# Tuning a minibinder against a SitI3 family protein

The target was a SitI3 family protein from an unclassified Lentzea. Its site combined a stretch of beta strands with neighbouring loops and the start of the chain, presenting a mixture of aromatic and charged side chains.

Target sequence: MALSYSLDIATTLPADQVARRLPVLPGDPEVTLGQLLEGVAVAEGTWVRVGPAKPRPWSVVESDLGFAPTVWVVFRLSKENDITRQLDAVVRRTVEVLDQVPGDAVLHFDYEVVWLVRRGGELSLNDRDDIWTPARLASVGQRPHRRGTPSFS

Starting binder, a helical miniprotein of 78 residues: NVRDELFRRAMRILEAGLERGIGREELAEVFVERGLPDDIVKDALNNFFDEAFGGRDTSDIRREILDEFRRRARRRRR

Predicted complex (target, then binder):
């Protein structure tokens, strides 16, 4: 897998303010705001970067999900460490940052598979159990949600 | 149509790799893995750099990615 997972958010917060709201998880090194904006490895070697989203005519988020992101958070997994643990952490970082950053959002794999959508404050999770394992559902915890997230295309 | 969708897919791959932080060596591999046609990859590279860089001279970067894609695509057709 050569590409990354992306959390795209339509928010009034600029990218640096979204970066400040990313959670610190066990095993994370100390990182600066500037490192998050340029890209940096965190626990398990997961590479994280936060940046401003630009309107693009090829955007599937706007065309297929109906909102225009203003900030993105990308996660590139390290092939040298356990993929399941890294994806579990991506989910945890996602739900926790979305507690701190209002607005419509999508977590997707490679612009192909939607994992999670928030629209109008309502959280929807993809209904695939191989995506939403018990561990990942535990990270969602008591947050209200439904299953059956729309797909791209 | 199908070709328009393939072009947009290539553009999204380029956005992820060049704007969000994936290095250009991974781009060629991704284009081959996704089975993108040569003419689509070439057109996407030209349009992406024109759109994203506003006509700045990027011909070396485009050529390097396209050449690596073509090299990898030839190996996969064996």
């Amino acid at each position: 897998m050569a590409l990354s997972y992306s959390l795209d958010i339509a928010t009034t917060l600029p990218a640096d303010q979204v970066a400040r709201r990313l959670p610190v998880l066990p095993g994370d090194p100390e990182v600066t705001l500037g490192q998050l904006l340029e890209g940096v490895a965190v626990a398990e070697g997961t590479w994280v970067r936060v940046g401003p989203a630009k309107p693009r005519p090829w955007s599937v988020v706007e065309s297929d999900l109906g909102f225009a992101p203003t900030v993105w958070v990308v996660f590139r997994l390290s092939k040298e460490n356990d993929i399941t643990r890294q994806l579990d952490a991506v989910v945890r970082r996602t739900v926790e940052v979305l507690d701190q950053v209002p607005g419509d959002a999508v977590l997707h794999f490679d612009y192909e598979v939607v994992w999670l959508v928030r629209r109008g404050g309502e959280l929807s999770l993809n209904d695939r159990d191989d995506i939403w394992t018990p561990a990942r559902l535990a990270s969602v915890g008591q947050r209200p949600h439904r299953r059956g997230t729309p797909s791209f295309s | 149509n199908v070709r328009d969708e393939l072009f947009r897919r290539a553009m999204r791959i380029l956005e992820a790799g060049l704007e969000r932080g994936i290095g250009r060596e991974e781009l060629a591999e991704v284009f081959v893995e996704r089975g993108l046609p040569d003419d689509i990859v070439k057109d996407a590279l030209n349009n992406f750099f024109d759109e994203a860089f506003g006509g700045r001279d990027t011909s070396d970067i485009r050529r390097e990615i396209l050449d690596e894609f073509r090299r990898r695509a030839r190996r996969r057709r064996r």

Every structure and binding outcome here was predicted by computation, and none was measured. Target residues are always labelled as such, and all others belong to the binder.

Initially, R8, M11, R12 and E15 of helix 1 surrounded target W58, together with F48 and E51 of helix 3. At the end of helix 1, E19 paired with target R56, while R20 formed a salt bridge with target D8, hydrogen-bonded to target S6 and Y111, and lay against target W72 and V74. From helix 2, R34 paired with target D110 and E112.

A script chose the swaps. Each candidate was built on, and compared with, the parent sequence, meaning the best design so far.

## 1. E19→D/G21→I

With E19→D/G21→I, predicted binding weakened sharply. No reliable bound arrangement emerged. Aspartate shortened the side chain that had reached target R56, while isoleucine replaced a loop glycine near target W47, R49 and R76. A branched residue may have strained that turn, though neither swap was tested alone.

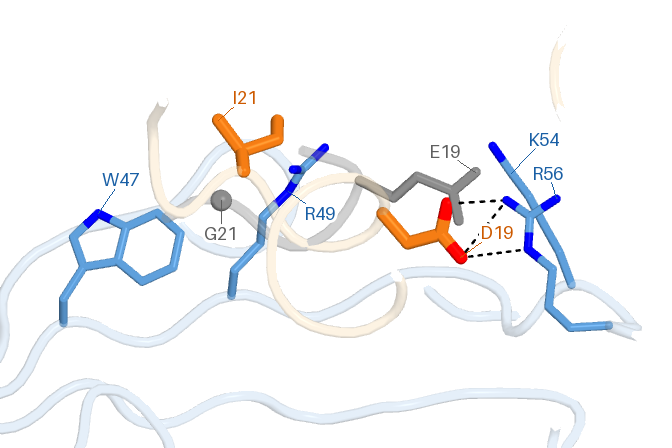
E19→D/G21→I, with old side chains in gray, new ones in orange, and target W47, R49, K54 and R56 in blue. Only one of the repeated predictions is pictured each time, with dashes for its possible hydrogen bonds; some don't hold up in repeat predictions, and the text doesn't count them.

## 2. E5→D/R20→K/E26→R/F48→E

As for E5→D/R20→K/E26→R/F48→E, this candidate was predicted to bind far more loosely. Its placement on the target was uncertain. Lysine kept the charge of R20 but lacked its flat, hydrogen-bonding guanidinium group, and glutamate removed an aromatic neighbour of target W58. Either could have been costly.

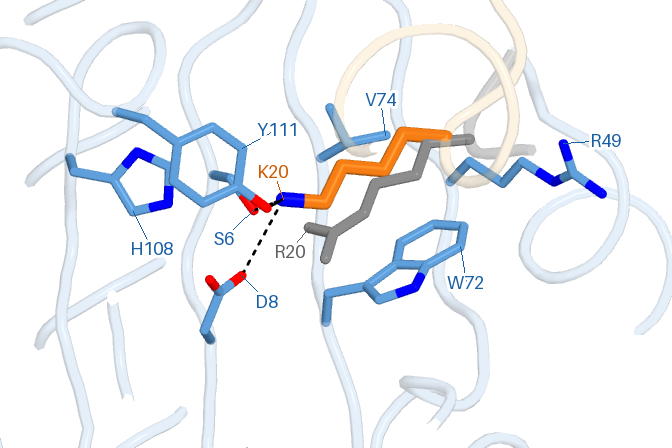
R20→K beside target S6, D8, W72, V74 and Y111.

## 3. E5→Q/E19→H

The E5→Q/E19→H change hurt predicted binding. Position 5 made no lasting contact before or after. H19 traded the salt bridge with target R56 for packing and a hydrogen bond with target W72. E15 took over target R56, and L18 gained a backbone hydrogen bond with target R49. However, R20 lost its bonds to target S6, D8 and R49, which a mostly neutral histidine probably could not make up for.

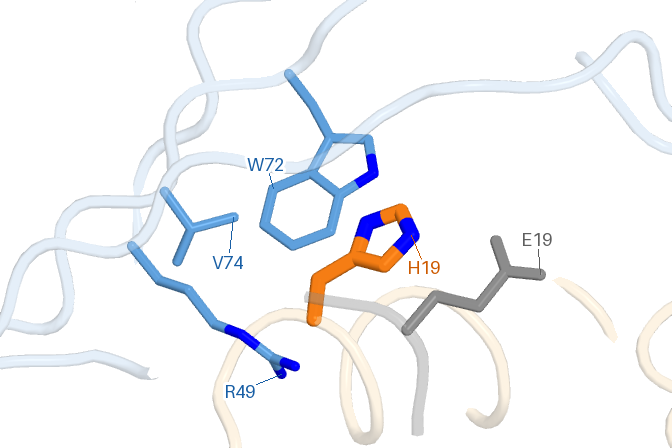
E19→H near target R49, W72 and V74, with the old binder laid onto the new pose.

## 4. R20→Y/G21→E

Swapping in R20→Y/G21→E left a weaker predicted binder. Y20 occupied the arginine's site and hydrogen-bonded to target D8, H108 and Y111, but could not form a salt bridge. E21 paired with target R49 and K54. The binder shifted, and both R8 and R12 lost their packing against target W58, so the local gains may have been outweighed farther along the helix.

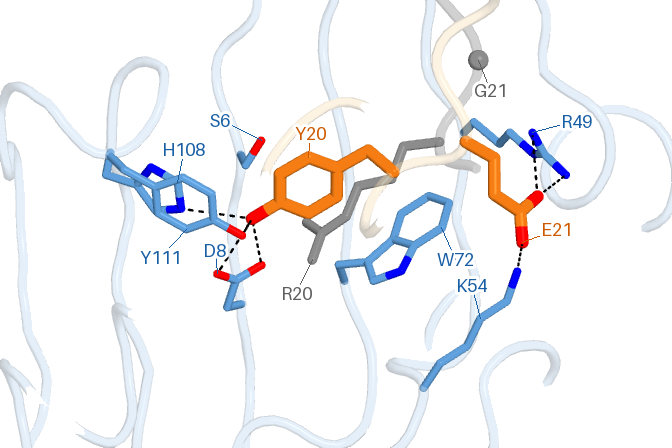
R20→Y/G21→E among target D8, R49, K54, H108 and Y111.

## 5. M11→P/I22→L/G23→T/L36→I

For the M11→P/I22→L/G23→T/L36→I variant, computed affinity declined steeply. The model found no convincing complex. M11 had rested against target W58, and I22 against target R76. Proline, which lacks a backbone amide hydrogen, may have distorted the middle of helix 1, although the loop swaps could also have contributed.

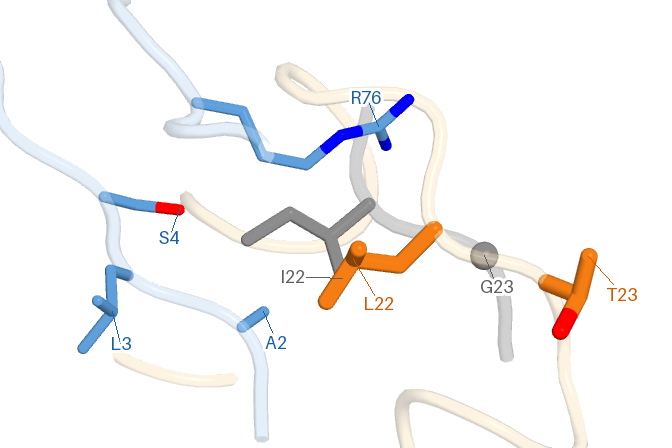
I22→L/G23→T near target A2, L3, S4 and R76.

## 6. E19→D/G23→Q

With E19→D/G23→Q, modelled binding weakened. D19 kept the salt bridge with target R56 but lost the backbone hydrogen bond with target R49, and R12 lost its bond to the backbone of target W58. Q23 only grazed the target. The shorter acid may have pulled helix 1 out of position, or the loop may have missed its glycine.

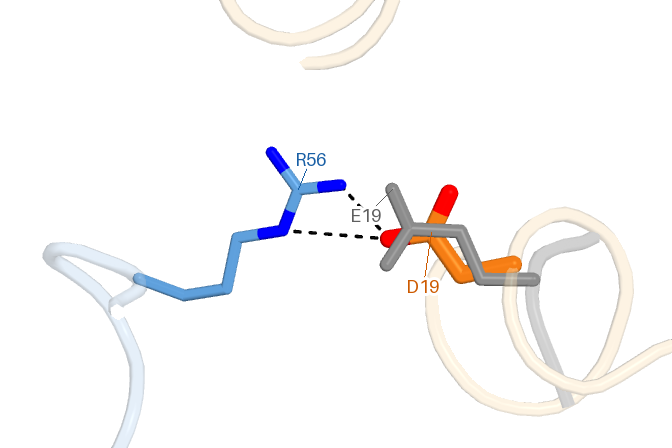
E19→D beside target R56.

## 7. E15→L/R20→Y/A52→P/D57→N

In the case of E15→L/R20→Y/A52→P/D57→N, much looser binding was predicted. The binder could not be placed reliably. Leucine could not reproduce the hydrogen bond from E15 to target W58, tyrosine removed the charge facing target D8, and proline may have disturbed helix 3.

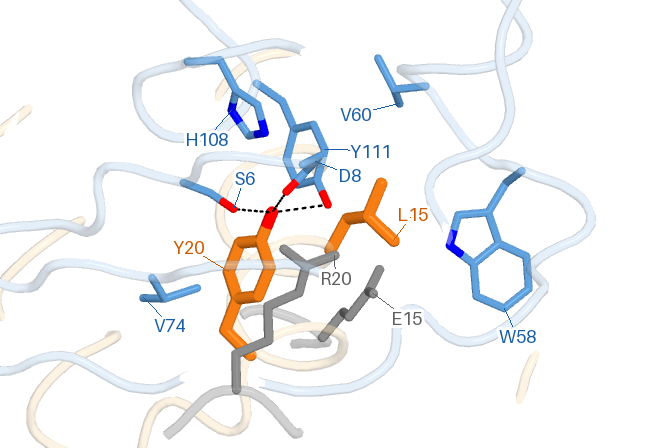
R20→Y/E15→L with target S6, D8, W58, V60 and Y111.

## 8. E19→D/F48→V

The E19→D/F48→V change badly hurt predicted binding. No trustworthy pose remained. D19 had accompanied a smaller loss in candidate 6, which cast suspicion on V48: a small branched side chain would cover less of target W58 than a phenyl ring.

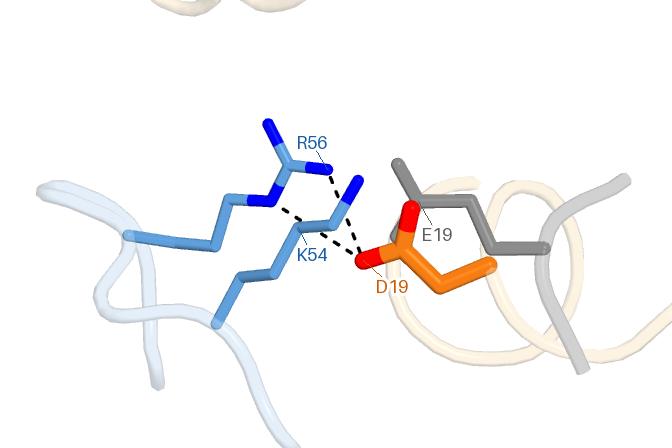
E19→D near target K54 and R56.

## 9. M11→R/R20→E/S59→D/E64→A

Swapping in M11→R/R20→E/S59→D/E64→A gave a far weaker binder in the prediction. Its position was unresolved. S59 and E64 had made no steady contact, so the likelier causes were an acid facing target D8 and the loss of methionine beside target W58.

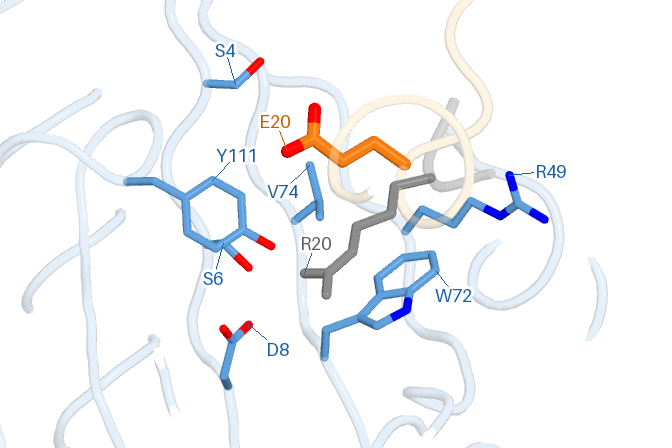
R20→E among target S6, D8, R49, W72 and Y111.

## 10. E19→R/D50→P

For the E19→R/D50→P variant, predicted affinity improved. R19 kept the backbone hydrogen bond with target R49 and lay against target W72, while position 50 stayed out of the interface. As the binder shifted, E15 paired with target R56 and packed against target W58, and L18 gained a backbone bond with target R49. R20 released target S6, D8 and R49.

Candidate 3 had shown much the same rearrangement with the opposite outcome, so these contacts alone did not explain the gain. Arginine's charge may have suited the surroundings of target D8, or P50 may have acted indirectly. This candidate became the parent sequence.

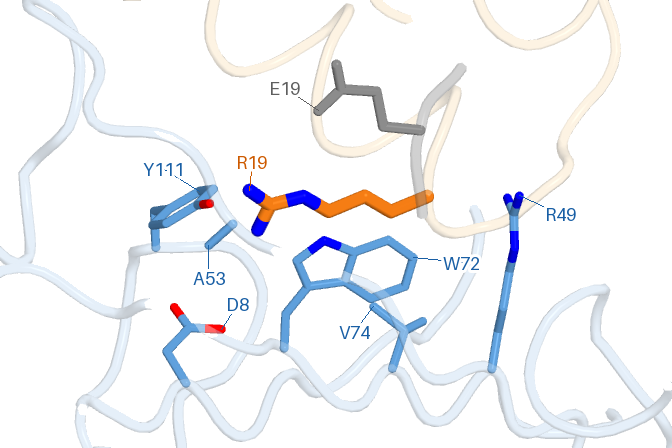
E19→R near target D8, R49, W72 and Y111, with the old binder laid onto the new pose.

## 11. R20→A/A52→V

With R20→A/A52→V, predicted binding improved. A20 kept the backbone hydrogen bond with target R76 and nestled against that residue. R19 now formed a salt bridge with target D8 and a hydrogen bond with target Y111, suggesting that a smaller neighbour let it settle into the former role of R20. V52 brushed target R56, while E51 exchanged its salt bridge there for packing against target W58. Both swaps were carried forward.

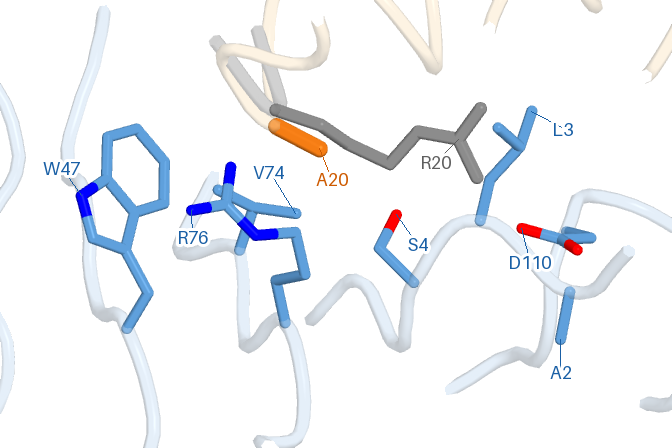
R20→A beside target L3, S4, V74 and R76.

## 12. E15→F/E29→R

As for E15→F/E29→R, the binder was expected to hold the target more loosely. F15 lay against target W72 and Y111, giving up the salt bridge with target R56 and the hydrogen bond with target W58. L18 also lost its backbone bond with target R49. R29 still touched target M1 but brought a positive charge near target K79. Lost polar bonds and repulsion were both plausible causes.

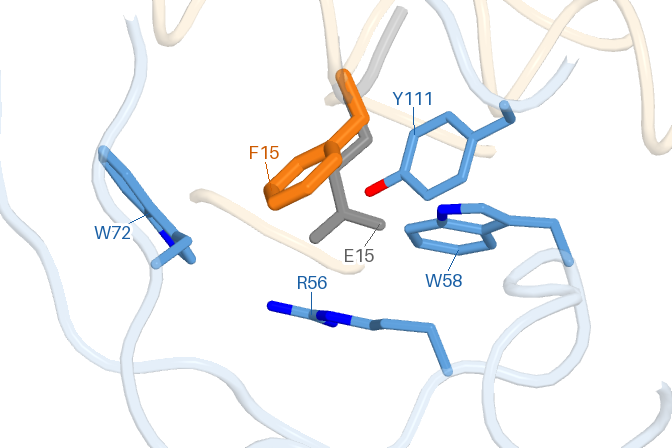
E15→F among target R56, W58, W72 and Y111.

## 13. R8→T/E33→P

The R8→T/E33→P change hurt modelled binding. T8 still met target W58, but R12 no longer packed against it. P33 lost the hydrogen bond to the backbone of target M1 and most of its contact there. A looser fit around the tryptophan, or a helix 2 distorted by proline, could have accounted for the decline.

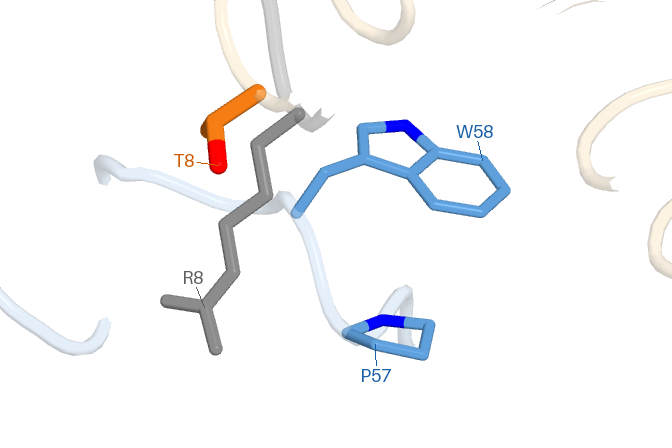
R8→T beside target P57 and W58.

## 14. G17→K/R19→W/A20→R/I22→S

Swapping in G17→K/R19→W/A20→R/I22→S left a much weaker predicted binder. The pose moved, and R20 reclaimed its original site at target D8, while W19 made only a backbone bond with target R49. K17 reached target S4 and D110, and S22 met target W47. Meanwhile, E15 lost its packing against target W58 and L18 its bond with target R49. The new contacts apparently did not compensate for undoing the arrangement built around R19.

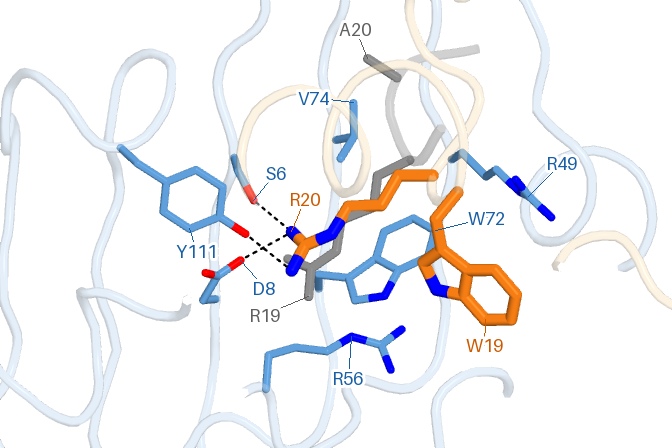
A20→R/R19→W near target D8, R49, W72 and Y111, with the old binder laid onto the new pose.

## 15. R8→E/R19→E/E29→Q/E33→Q

For the R8→E/R19→E/E29→Q/E33→Q variant, computed affinity fell sharply. No dependable complex was found. With alanine at 20, reversing the charge at 19 left neither position able to pair with target D8, a likely cause. The other swaps altered neighbours of target W58 and M1 and may have added to the loss.

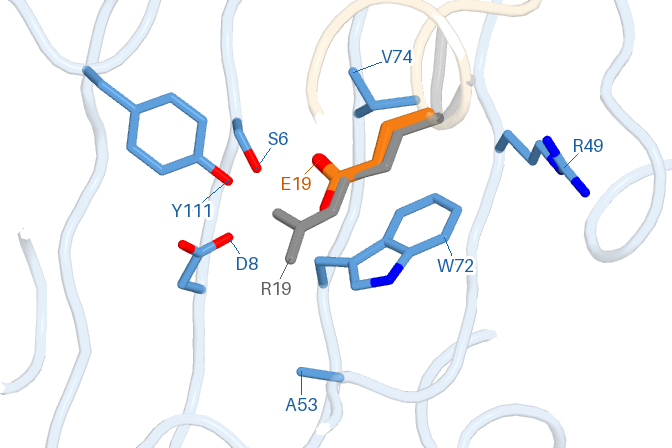
R19→E near target S6, D8, W72 and Y111, with the variant laid onto the earlier design's pose.

## 16. E29→D/V30→I/E33→A/E51→Y

With E29→D/V30→I/E33→A/E51→Y, modelled binding improved. Y51 extended its packing from target W58 to target P57, and aromatic rings generally sit well against proline. The larger I30 reached target L3 as well as target M1, where D29 also stayed in contact. A33 gave up the hydrogen bond to target M1, so that bond appeared dispensable. Broader nonpolar packing probably helped, though no swap could be credited alone. All four entered the parent sequence.

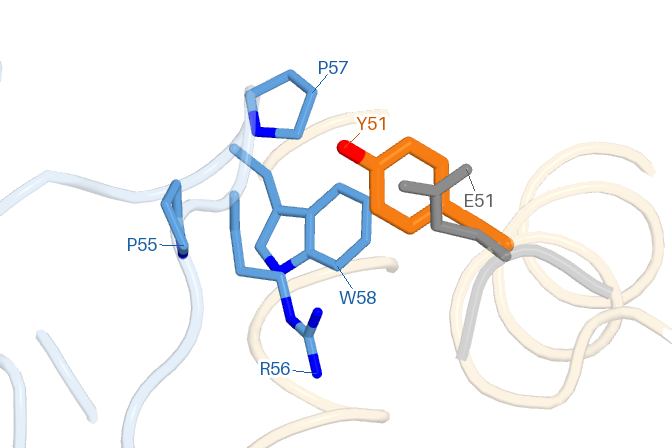
E51→Y beside target P55, R56, P57 and W58.

## 17. I13→Y/E15→N/E26→R/F48→Y

In the case of I13→Y/E15→N/E26→R/F48→Y, far looser binding was predicted. Y13 hydrogen-bonded to target E112, R26 bonded to the backbone of target A2, and Y48 stayed against target W58. The visible loss was at position 15, where neutral asparagine left target R56 and W58 for target Y111. This echoed candidate 12, though it might not explain the whole drop.

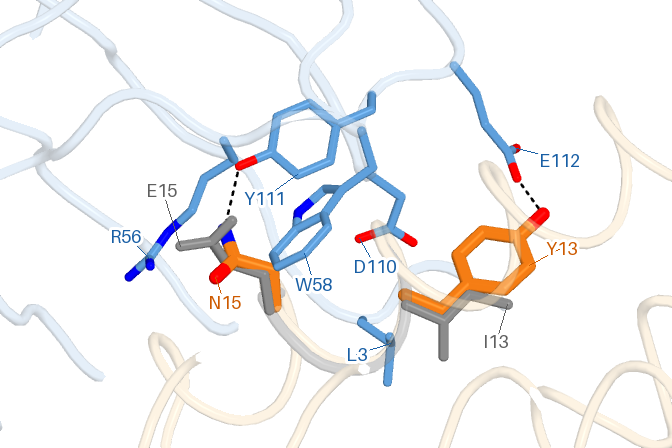
E15→N/I13→Y with target L3, R56, W58, Y111 and E112.

## 18. A16→D/L18→I/Y51→F/V52→L

The A16→D/L18→I/Y51→F/V52→L change greatly hurt predicted binding. A16 had sat against target L3, whereas D16 placed an acid near target D110. I18 kept its backbone bond, but R19 lost its hydrogen bonds to target S6 and Y111 and approached the like charge of target R56. F51 lost target P57, and L52 lost target W58. Repulsion may have displaced helix 1 while helix 3 fitted less closely.

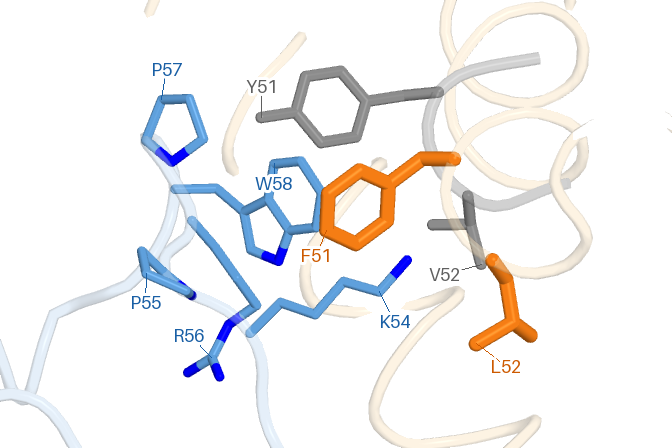
Y51→F/V52→L near target K54, P55, R56, P57 and W58.

## 19. M11→L/R12→A/E15→K/G17→D

Swapping in M11→L/R12→A/E15→K/G17→D produced a far weaker predicted binder. The model settled on no credible pose. Alanine removed the long side chain that had spanned target W58, V60 and Y111, and lysine reversed the charge facing target R56. Both were plausible causes, but their effects could not be separated from those of the other swaps.

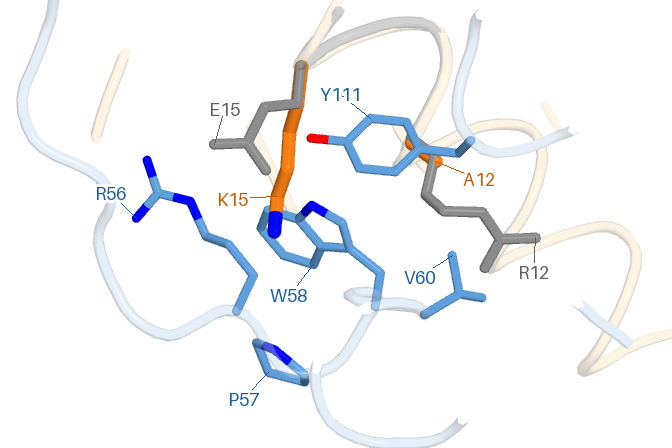
E15→K/R12→A near target R56, W58, V60 and Y111, with the variant laid onto the earlier design's pose.

## The resulting design

Candidate 16 was the best overall, with far better predicted binding than the start. It carried E19→R/R20→A/E29→D/V30→I/E33→A/D50→P/E51→Y/A52→V, and its interface was modelled with confidence.

Final sequence: NVRDELFRRAMRILEAGLRAGIGREELADIFVARGLPDDIVKDALNNFFPYVFGGRDTSDIRREILDEFRRRARRRRR

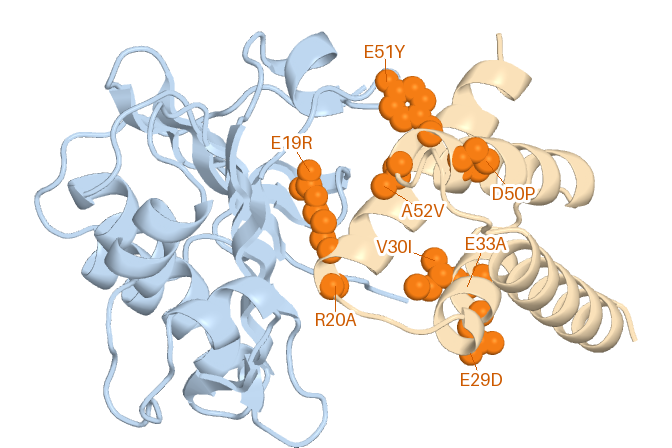
The final complex, with the target in pale blue, the binder in pale orange, and side chains that differ from the start as orange spheres.

## What this target wants from a binder

Because swaps always came in groups, the preferences at single positions are inferences. The predictions favored an arginine that paired with target D8, hydrogen-bonded to target S6 and Y111, and lay across target W72 and V74. It served best from position 19, with a small alanine at 20 and backbone hydrogen bonds linking the helix end to target R49 and R76.

They also favored enclosing target W58 with the long side chains of R8, M11 and R12, the rings of F48 and Y51, and the compact V52. Glutamate at 15 tied target W58 and R56 together, and every candidate that replaced it fared worse. Nonpolar A16, I22 and I30 suited target L3, while R34, never varied, complemented target D110 and E112.

The predictions disfavored acids at 16 or in place of the arginine facing target D8, a positive charge near target R56 or K79, and nonaromatic residues at 48. Proline accompanied losses at 11, 33 and 52, all at or near the interface, but was tolerated at 50, which made no steady contact. New hydrogen bonds and salt bridges tended not to pay when the fit around target W58 loosened.